User: The target is antitoxin HicB from an unclassified Planctomycetota bacterium, possibly just one domain of it.

Target sequence: MRIDVPEDIVVRAQANAAELRIALAVQLYADNRIDHTDACRLAGLNSTEMNRELVTRALSIQQYPPPTARAQSA

Starting nanobody sequence: QVQLVESGGGVVQPGRSLRLSCAASGSIFRIYLVGWYRQAPGKQRELVASIITIKDLINYADSVKGRFTISRDNSKNTMYLQMNSLKPEDTAVYYCYALVQLADRPSPYDLDDYWGQGTQVTVSS

Co-folded model of the target and the binder:
């Protein structure tokens, strides 16, 4: 299955395909719709890389913005 | 700077239980993820269970759901794996794993991962 993503949205989000896959995997995992193994496969990450992405997402929800987001606003 | 030490492994008959413990020590500000991995002979290491300590988000591998329970004691930097209804397929070396913010790191995004040395679990009649 392929997903067409509008180019203008991708440009505004400053996202590439790899980042979109990671975001999708993180969201489906957070919604308890896929397990850790499926999340790794979808994201294209090994197990420990996936762990880091999941922790990074949880930190963002607690209002600790990533350092790169702060640097981009400057 | 961080040491993870597993204990509680052993040889048991099918259907029995074991409880694994993992104690973390060192220059720790906070542990953000704790988990148990296992590796059977000739197989790749796989995640068995994990907790993301932010809101205690717990994950289990399908093969252990309903039989294993991961938990932690924040006051002692200790995590546990209660393994019930053990099967021969659960035979493996079990490794403790953690994502840690070291005490000298100011950013919660600057995490290092750590592994224990492993503890053998053998389920055999």
């Amino acid at each position: 299955m392929r997903i067409d993503v509008p180019e203008d949205i991708v440009v505004r989000a400053q996202a590439n395909a790899a980042e979109l896959r990671i975001a999708l995997a993180v969201q489906l995992y957070a919604d308890n719709r896929i397990d850790h193994t499926d999340a790794c496969r979808l994201a294209g990450l090994n197990s420990t890389e996936m762990n880091r992405e999941l922790v990074t997402r949880a930190l963002s929800i607690q209002q600790y913005p990533p350092p790169t987001a702060r640097a981009q606003s400057a | 700077q961080v040491q993870l030490v597993e204990s509680g492994g052993g040889v048991v008959q099918p259907g029995r239980s074991l409880r694994l413990s993992c104690a973390a020590s060192g220059s720790i500000f906070r542990i953000y993820l704790v988990g148990w991995y296992r590796q059977a002979p000739g197989k790749q290491r796989e995640l068995v269970a994990s907790i993301i300590t932010i809101k205690d988000l717990i994950n289990y591998a399908d093969s252990v759901k309903g039989r294993f329970t991961i938990s932690r004691d924040n006051s002692k930097n200790t995590m546990y794996l209660q393994m019930n209804s053990l099967k021969p397929e659960d035979t493996a070396v079990y490794y403790c794993y953690a994502l840690v913010q070291l005490a000298d790191r100011p950013s919660p995004y600057d995490l290092d991962d750590y592994w224990g040395q492993g503890t053998q679990v053998t389920v055999s009649s």

Expert: All structures and binding changes here are computed predictions, not experimental observations.

User: The binder's Ile54, in CDR2, rests against target Ala58, Leu59 and Gln62. Does Ile54Tyr bring stronger binding than the starting design, our baseline?

Expert: No, predicted binding weakens sharply. The variant has no reliable bound pose, so its contacts are unknown. The tyrosine ring may be too bulky for a spot where isoleucine fits against the target helix.

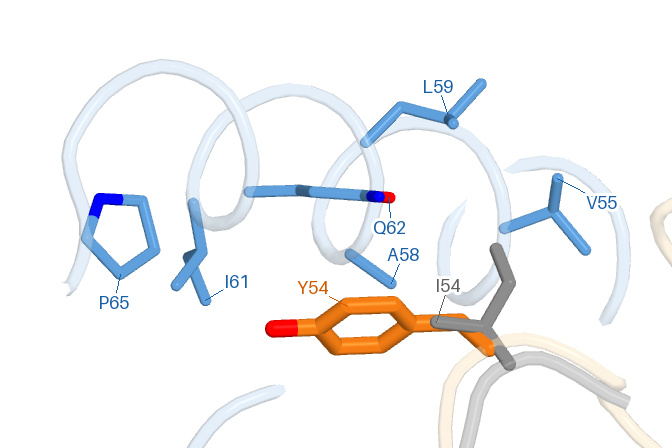
Ile54Tyr near target Ala58, Leu59 and Gln62, with the old side chain gray, the new one orange and target residues blue. The close-ups each come from a single predicted structure, whose polar contacts are dashed; the discussion ignores those that don't recur across predictions.

User: In CDR3, binder Tyr109 lies against target Thr56, Leu59, Tyr64 and Pro66. Does Tyr109Ser improve or worsen binding?

Expert: It worsens predicted binding greatly, and no dependable pose emerges. Serine is probably too small and polar to cover this largely nonpolar patch.

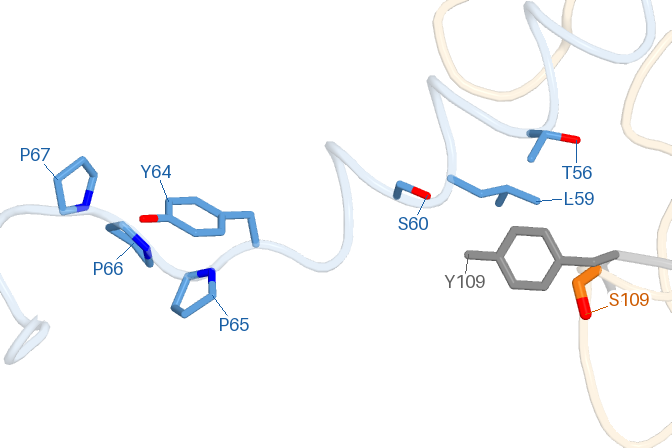
Tyr109Ser beside target Thr56, Leu59, Tyr64 and Pro66.

User: Binder Tyr97, also in CDR3, touches target Thr48, while binder Tyr109 covers that same patch. Is Tyr97Asp + Tyr109Val bad news for binding?

Expert: Yes, modelled binding suffers badly, and the binder cannot be placed with confidence. Losing both rings probably removes useful packing, and aspartate is costly to bury, but neither substitution can be blamed alone.

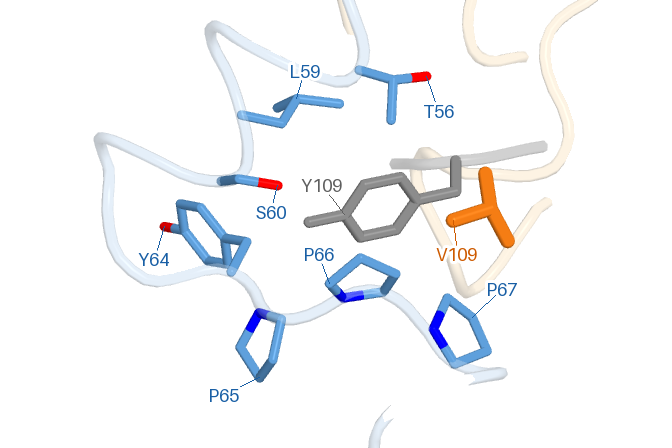
Tyr109Val, with the variant overlaid on the earlier pose, near target Thr56, Leu59 and Tyr64.

User: Binder Ile52 in CDR2 contacts target Leu54 and Val55, and binder Leu99 in CDR3 contacts target Asn51, Arg52 and Val55. Say whether Ile52Glu + Leu99Glu raises binding.

Expert: It doesn't; it lowers predicted binding steeply, leaving no trustworthy pose. Glutamate could in principle pair with target Arg52, but stripping water from two charges beside target Val55 likely costs more. Their separate effects are unknown.

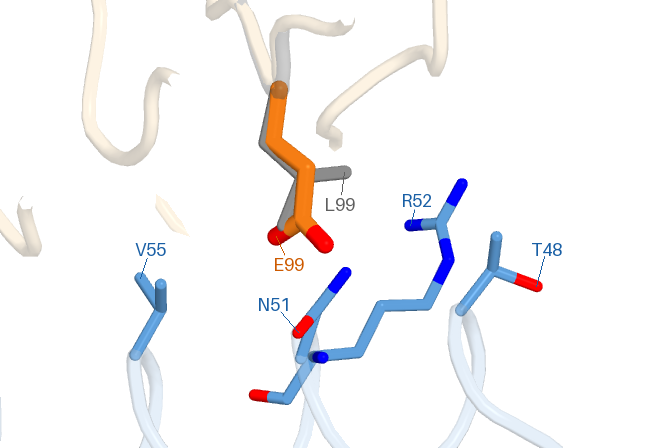
Leu99Glu, with the variant overlaid on the earlier pose, near target Asn51, Arg52 and Val55.

User: Back at binder Tyr109, against target Thr56, Leu59, Tyr64 and Pro66, would Tyr109Met disrupt binding?

Expert: Yes, binding is predicted to fall, and the pose is uncertain. Methionine is nonpolar, but its flexible chain may settle poorly here. The starting design is still the baseline.

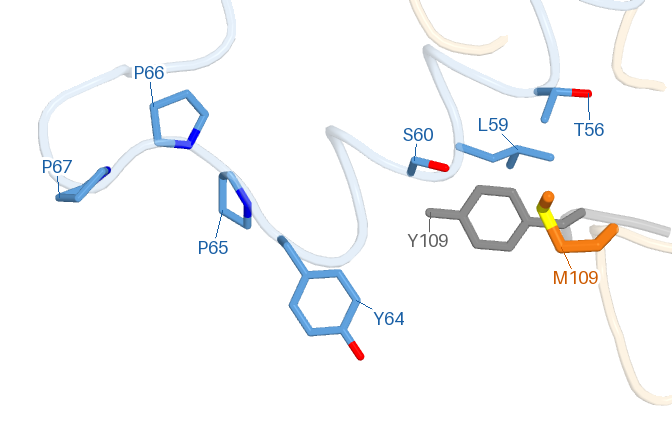
Tyr109Met beside target Thr56, Leu59, Tyr64 and Pro66.

User: Binder Asp112 in CDR3 only grazes target Arg52. Does Asp112Lys give stronger binding than the baseline?

Expert: Yes, stronger binding is predicted, and this variant becomes the baseline. The lysine also just grazes target Arg52, so local contacts don't explain the gain. Elsewhere, hydrogen bonds appear from binder Ser50 to target Tyr29, from the binder's Ile58 backbone to target Asn32, and from binder Asn59 to the target's Tyr29 backbone. Binder Tyr97 loses touch with target Thr48. The benefit may come indirectly, through better seating of CDR2.

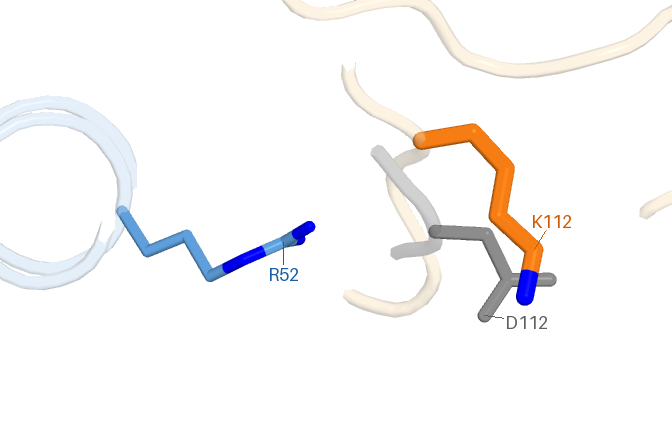
Asp112Lys with target Arg52.

User: Binder Asn59 in CDR2 leans on target Tyr29 and hydrogen-bonds to target Asn32 and the backbones of Tyr29 and Ile34. Binder Leu111 in CDR3 touches target Val55, and its backbone bonds to target Arg52. Does Asn59Phe + Leu111Phe improve or worsen binding?

Expert: It worsens predicted binding. Binder Phe59 meets target Tyr29 and His36, while binder Phe111 keeps the backbone bond and lies against target Arg52, Val55 and Leu59. Despite some added contacts elsewhere, the asparagine's hydrogen bonds vanish, as do those from binder Ser50, Ile58 and Asp62. That polar loss may outweigh the extra packing, though this pair alone cannot separate the substitutions.

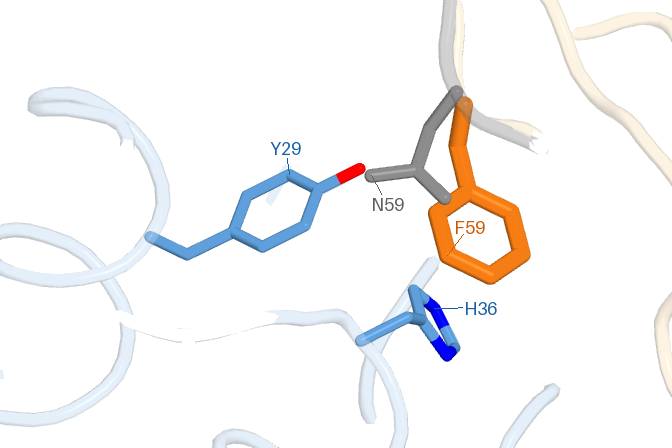
Asn59Phe near target Tyr29 and His36, with the old binder overlaid on the new pose.

User: Binder Leu57 in CDR2 makes only glancing contact with target Ala30. Say whether Leu57Phe raises binding.

Expert: It doesn't; it lowers computed binding. The ring reaches target Tyr29, Ala30 and Asn32, but binder Ile58 loses its bond to target Asn32, and binder Asn59 loses its bonds to the target backbone. The added bulk seems to displace its hydrogen-bonding neighbours.

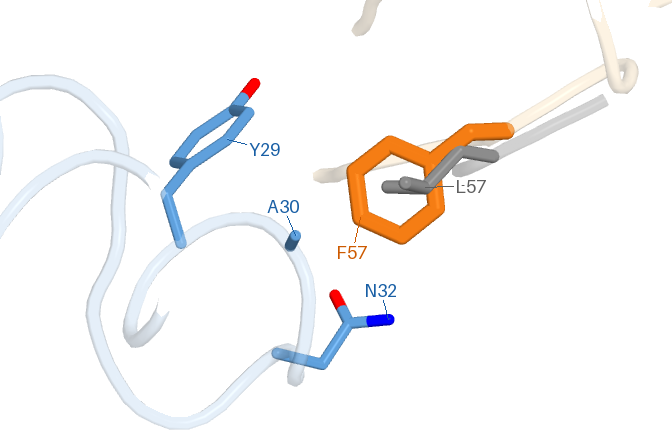
Leu57Phe beside target Tyr29, Ala30 and Asn32.

User: In the current baseline, binder Tyr109 rests on target Thr56 and Leu59. Would Tyr109Leu disrupt binding?

Expert: No, predicted binding looks undisturbed, and the baseline keeps tyrosine. Leucine only brushes those two residues, so the ring appears dispensable in this setting. The contacts don't explain why leucine is tolerated when methionine is not, and those variants come from different baselines.

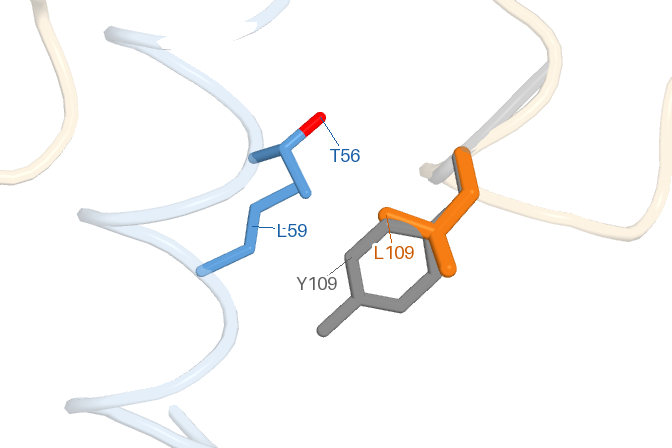
Tyr109Leu near target Thr56 and Leu59, with the old binder overlaid on the new pose.

User: In CDR2, binder Lys55 has no lasting target contact, and the binder's Ile58 backbone bonds to target Asn32. Is Lys55Arg + Ile58Pro bad news for binding?

Expert: Yes, modelled binding suffers. The arginine reaches target Ala58, but the proline scarcely meets target Asn32, and the hydrogen bond is gone. Proline restricts the backbone and lacks an amide hydrogen, which could explain the loss, although the arginine may contribute.

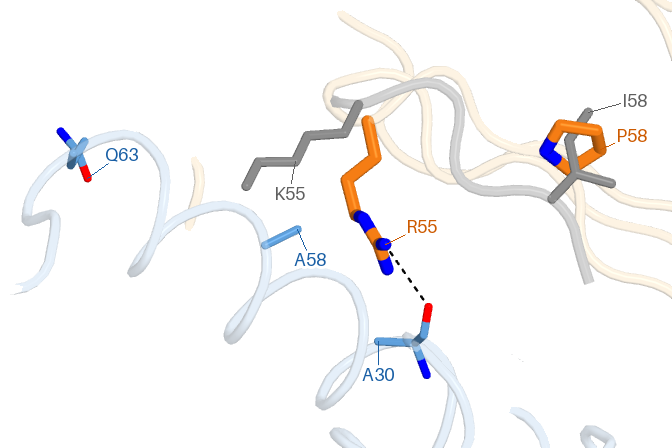
Lys55Arg + Ile58Pro with target Ala30, Ala58 and Gln63.

User: Binder Leu111 touches target Val55 and bonds through its backbone to target Arg52. Does Leu111Phe alone give stronger binding than the baseline?

Expert: Yes, stronger binding is predicted, so it joins Asp112Lys in the baseline. The backbone bond survives, and the ring spreads across target Arg52, Val55 and Leu59. Binder Tyr97 also regains target Thr48. This packing apparently outweighs losing binder Asp113's salt bridge and binder Leu99's contact, both with target Arg52. It also points to Asn59Phe as the liability in the earlier pair.

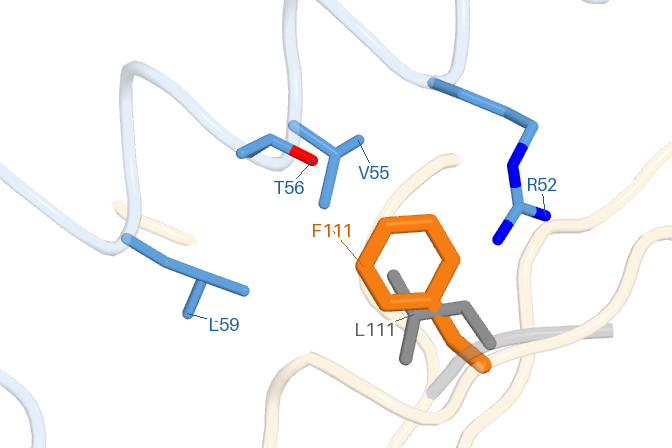
Leu111Phe near target Arg52, Val55 and Leu59, with the old binder overlaid on the new pose.

User: Binder Leu99 now sits against target Asn51 and Val55. Does Leu99Gln improve or worsen binding?

Expert: It worsens predicted binding greatly. Glutamine contacts target Arg52 instead, and although some packing appears elsewhere, binder Tyr37, Ser50 and Ile58 lose hydrogen bonds. Together with the glutamate variant, this suggests that the position needs a nonpolar side chain.

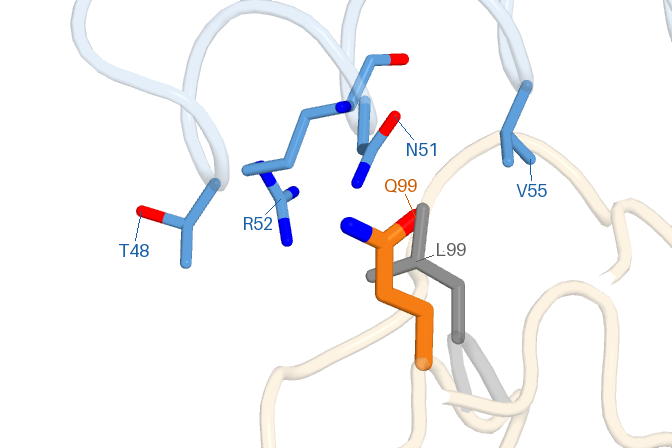
Leu99Gln among target Thr48, Asn51, Arg52 and Val55.

User: Binder Tyr97 now contacts target Thr48 and Asn51, hydrogen-bonding to the latter. Say whether Tyr97Gln raises binding.

Expert: It doesn't; computed binding drops sharply. Glutamine finds no stable partner, the binder shifts, and its framework Tyr37 loses hydrogen bonds to target Ser47 and Asn51. Tyrosine's reach and flat ring probably help hold the binder in position.

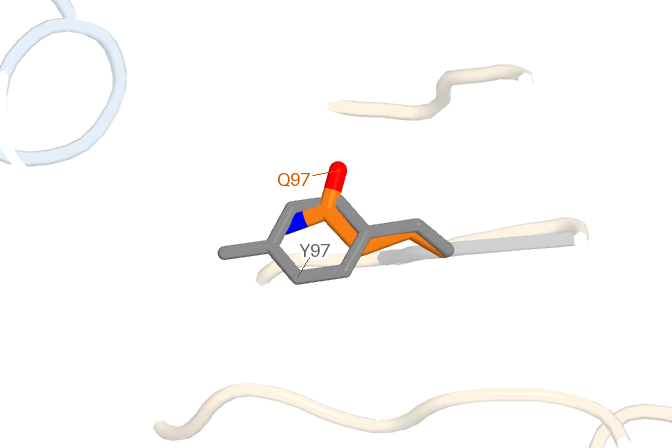
Tyr97Gln, with the old binder overlaid on the new pose and no target residue close enough to draw.

User: Binder Leu57 now lies against target Tyr29 and Ala30. Binder Tyr109 touches target Thr56 and Leu59 and hydrogen-bonds to target Ser60. Would Leu57Asn + Tyr109Arg disrupt binding?

Expert: Yes, binding is expected to weaken. The asparagine touches target Ala30 and bonds to its backbone, but leaves target Tyr29, while the arginine holds no steady contact. Lost nonpolar packing at either site could be responsible.

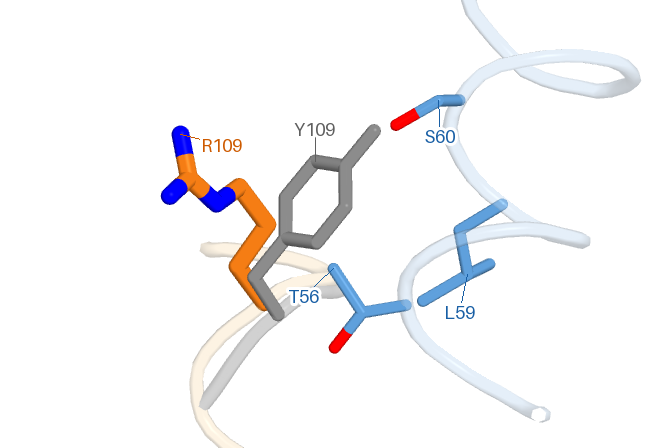
Tyr109Arg with target Thr56, Leu59 and Ser60.

User: Given binder Tyr97's contact with target Thr48 and hydrogen bond to target Asn51, is Tyr97Asn bad news for binding?

Expert: Yes, predicted binding suffers heavily. Asparagine hardly reaches target Asn51. As with glutamine, an amide able to form hydrogen bonds seems a poor replacement for the long aromatic side chain.

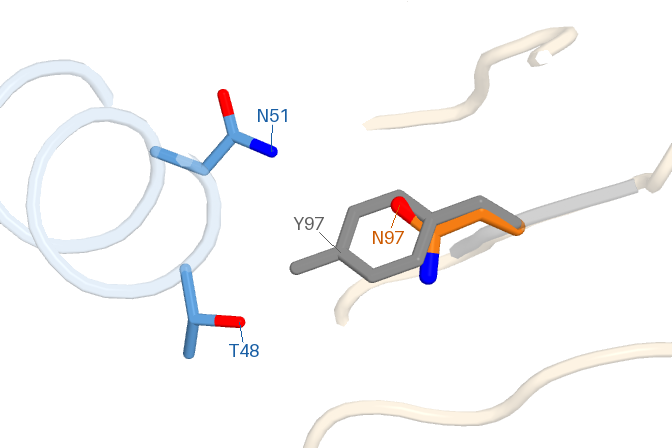
Tyr97Asn with target Thr48 and Asn51.

User: Binder Arg30 in CDR1 just skims target Tyr64. Does Arg30Gln give stronger binding than the baseline?

Expert: No; predicted binding roughly matches the baseline, which keeps arginine. Glutamine makes no persistent contact, and binder Tyr109 loses its bond to target Ser60. Both interactions appear to be peripheral.

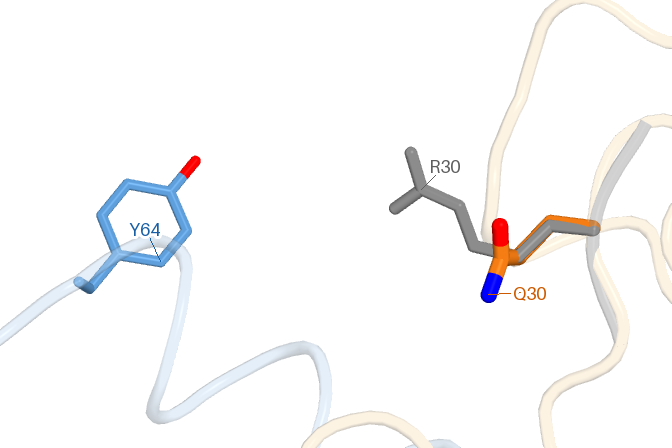
Arg30Gln with target Tyr64.

User: Binder Leu33 in CDR1 contacts target Asn51 and Val55, and binder Lys55 now touches target Gln62. Does Leu33Phe + Lys55Ile improve or worsen binding?

Expert: It improves predicted binding, and both substitutions enter the baseline. Phenylalanine keeps leucine's partners, while isoleucine settles on target Ala58. Binder Leu99 regains target Arg52, though binder Tyr109 loses its bond to target Ser60. Fuller nonpolar coverage of the helix is a plausible reason, but neither substitution can be credited alone.

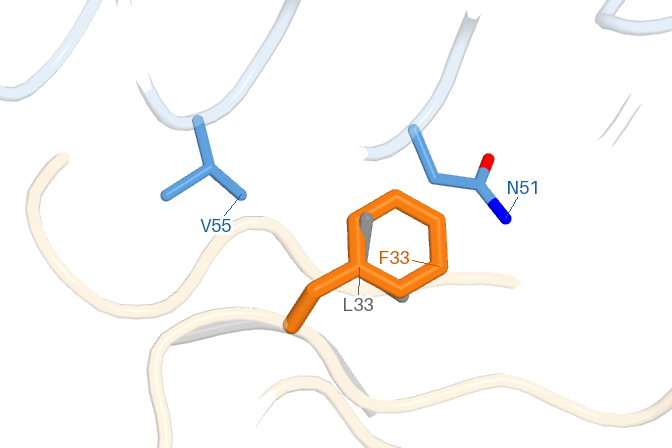
Leu33Phe beside target Asn51 and Val55.

User: Binder Leu57 still touches target Tyr29 and Ala30, and binder Tyr97 meets target Thr48 and hydrogen-bonds to target Asn51. Would Leu57Tyr + Tyr97Arg disrupt binding?

Expert: Yes, modelled binding is severely disrupted, with no credible pose. Either substitution could contribute, since phenylalanine at binder position 57 and both amides at position 97 also lower predicted binding.

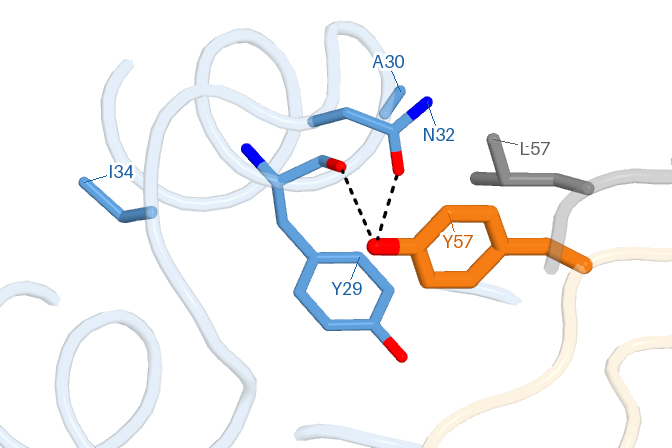
Leu57Tyr near target Tyr29, Ala30, Asn32 and Ile34.

User: Which design comes out best overall?

Expert: The baseline carrying Leu33Phe + Lys55Ile + Leu111Phe + Asp112Lys. It is predicted to bind far better than the starting design, and its interface is modelled with confidence.

Final sequence: QVQLVESGGGVVQPGRSLRLSCAASGSIFRIYFVGWYRQAPGKQRELVASIITIIDLINYADSVKGRFTISRDNSKNTMYLQMNSLKPEDTAVYYCYALVQLADRPSPYDFKDYWGQGTQVTVSS

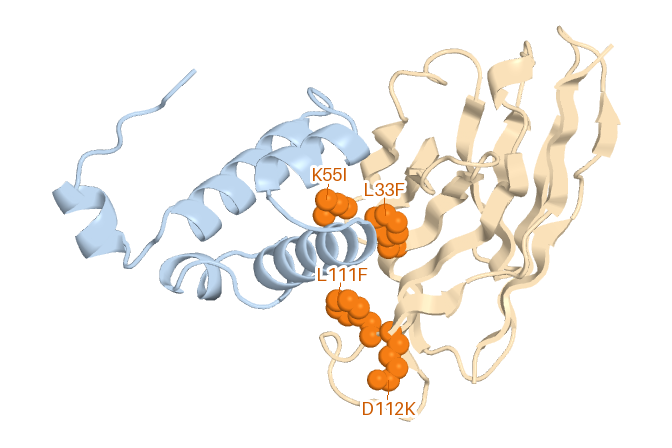
The whole final complex, with the target pale blue, the binder pale orange and side chains that differ from the start as orange spheres.

User: What does this target want from a binder?

Expert: The predictions favor nonpolar coverage of the target helix around Leu54, Val55, Ala58 and Leu59. The binder supplies it through aliphatic Ile52, Ile54 and Leu99 and aromatic Tyr32 and Phe111, with Phe33 and Ile55 supported as a pair.

They also favor two polar anchors. At one, binder Tyr37 and Tyr97 engage target Ser47, Thr48 and Asn51, and every variant replacing Tyr97 fares far worse. At the other, binder Ser50, Asn59 and the Ile58 backbone hydrogen-bond to the target stretch from Tyr29 to Ile34.

On the binder, lysine is preferred to aspartate at 112, apparently indirectly, while position 109 accepts tyrosine or leucine and position 30 tolerates glutamine. The predictions argue against polar or charged residues at 99, serine or methionine at 109, aromatic bulk at 54, 57 or 59, and extra packing that comes at the cost of the CDR2 hydrogen bonds.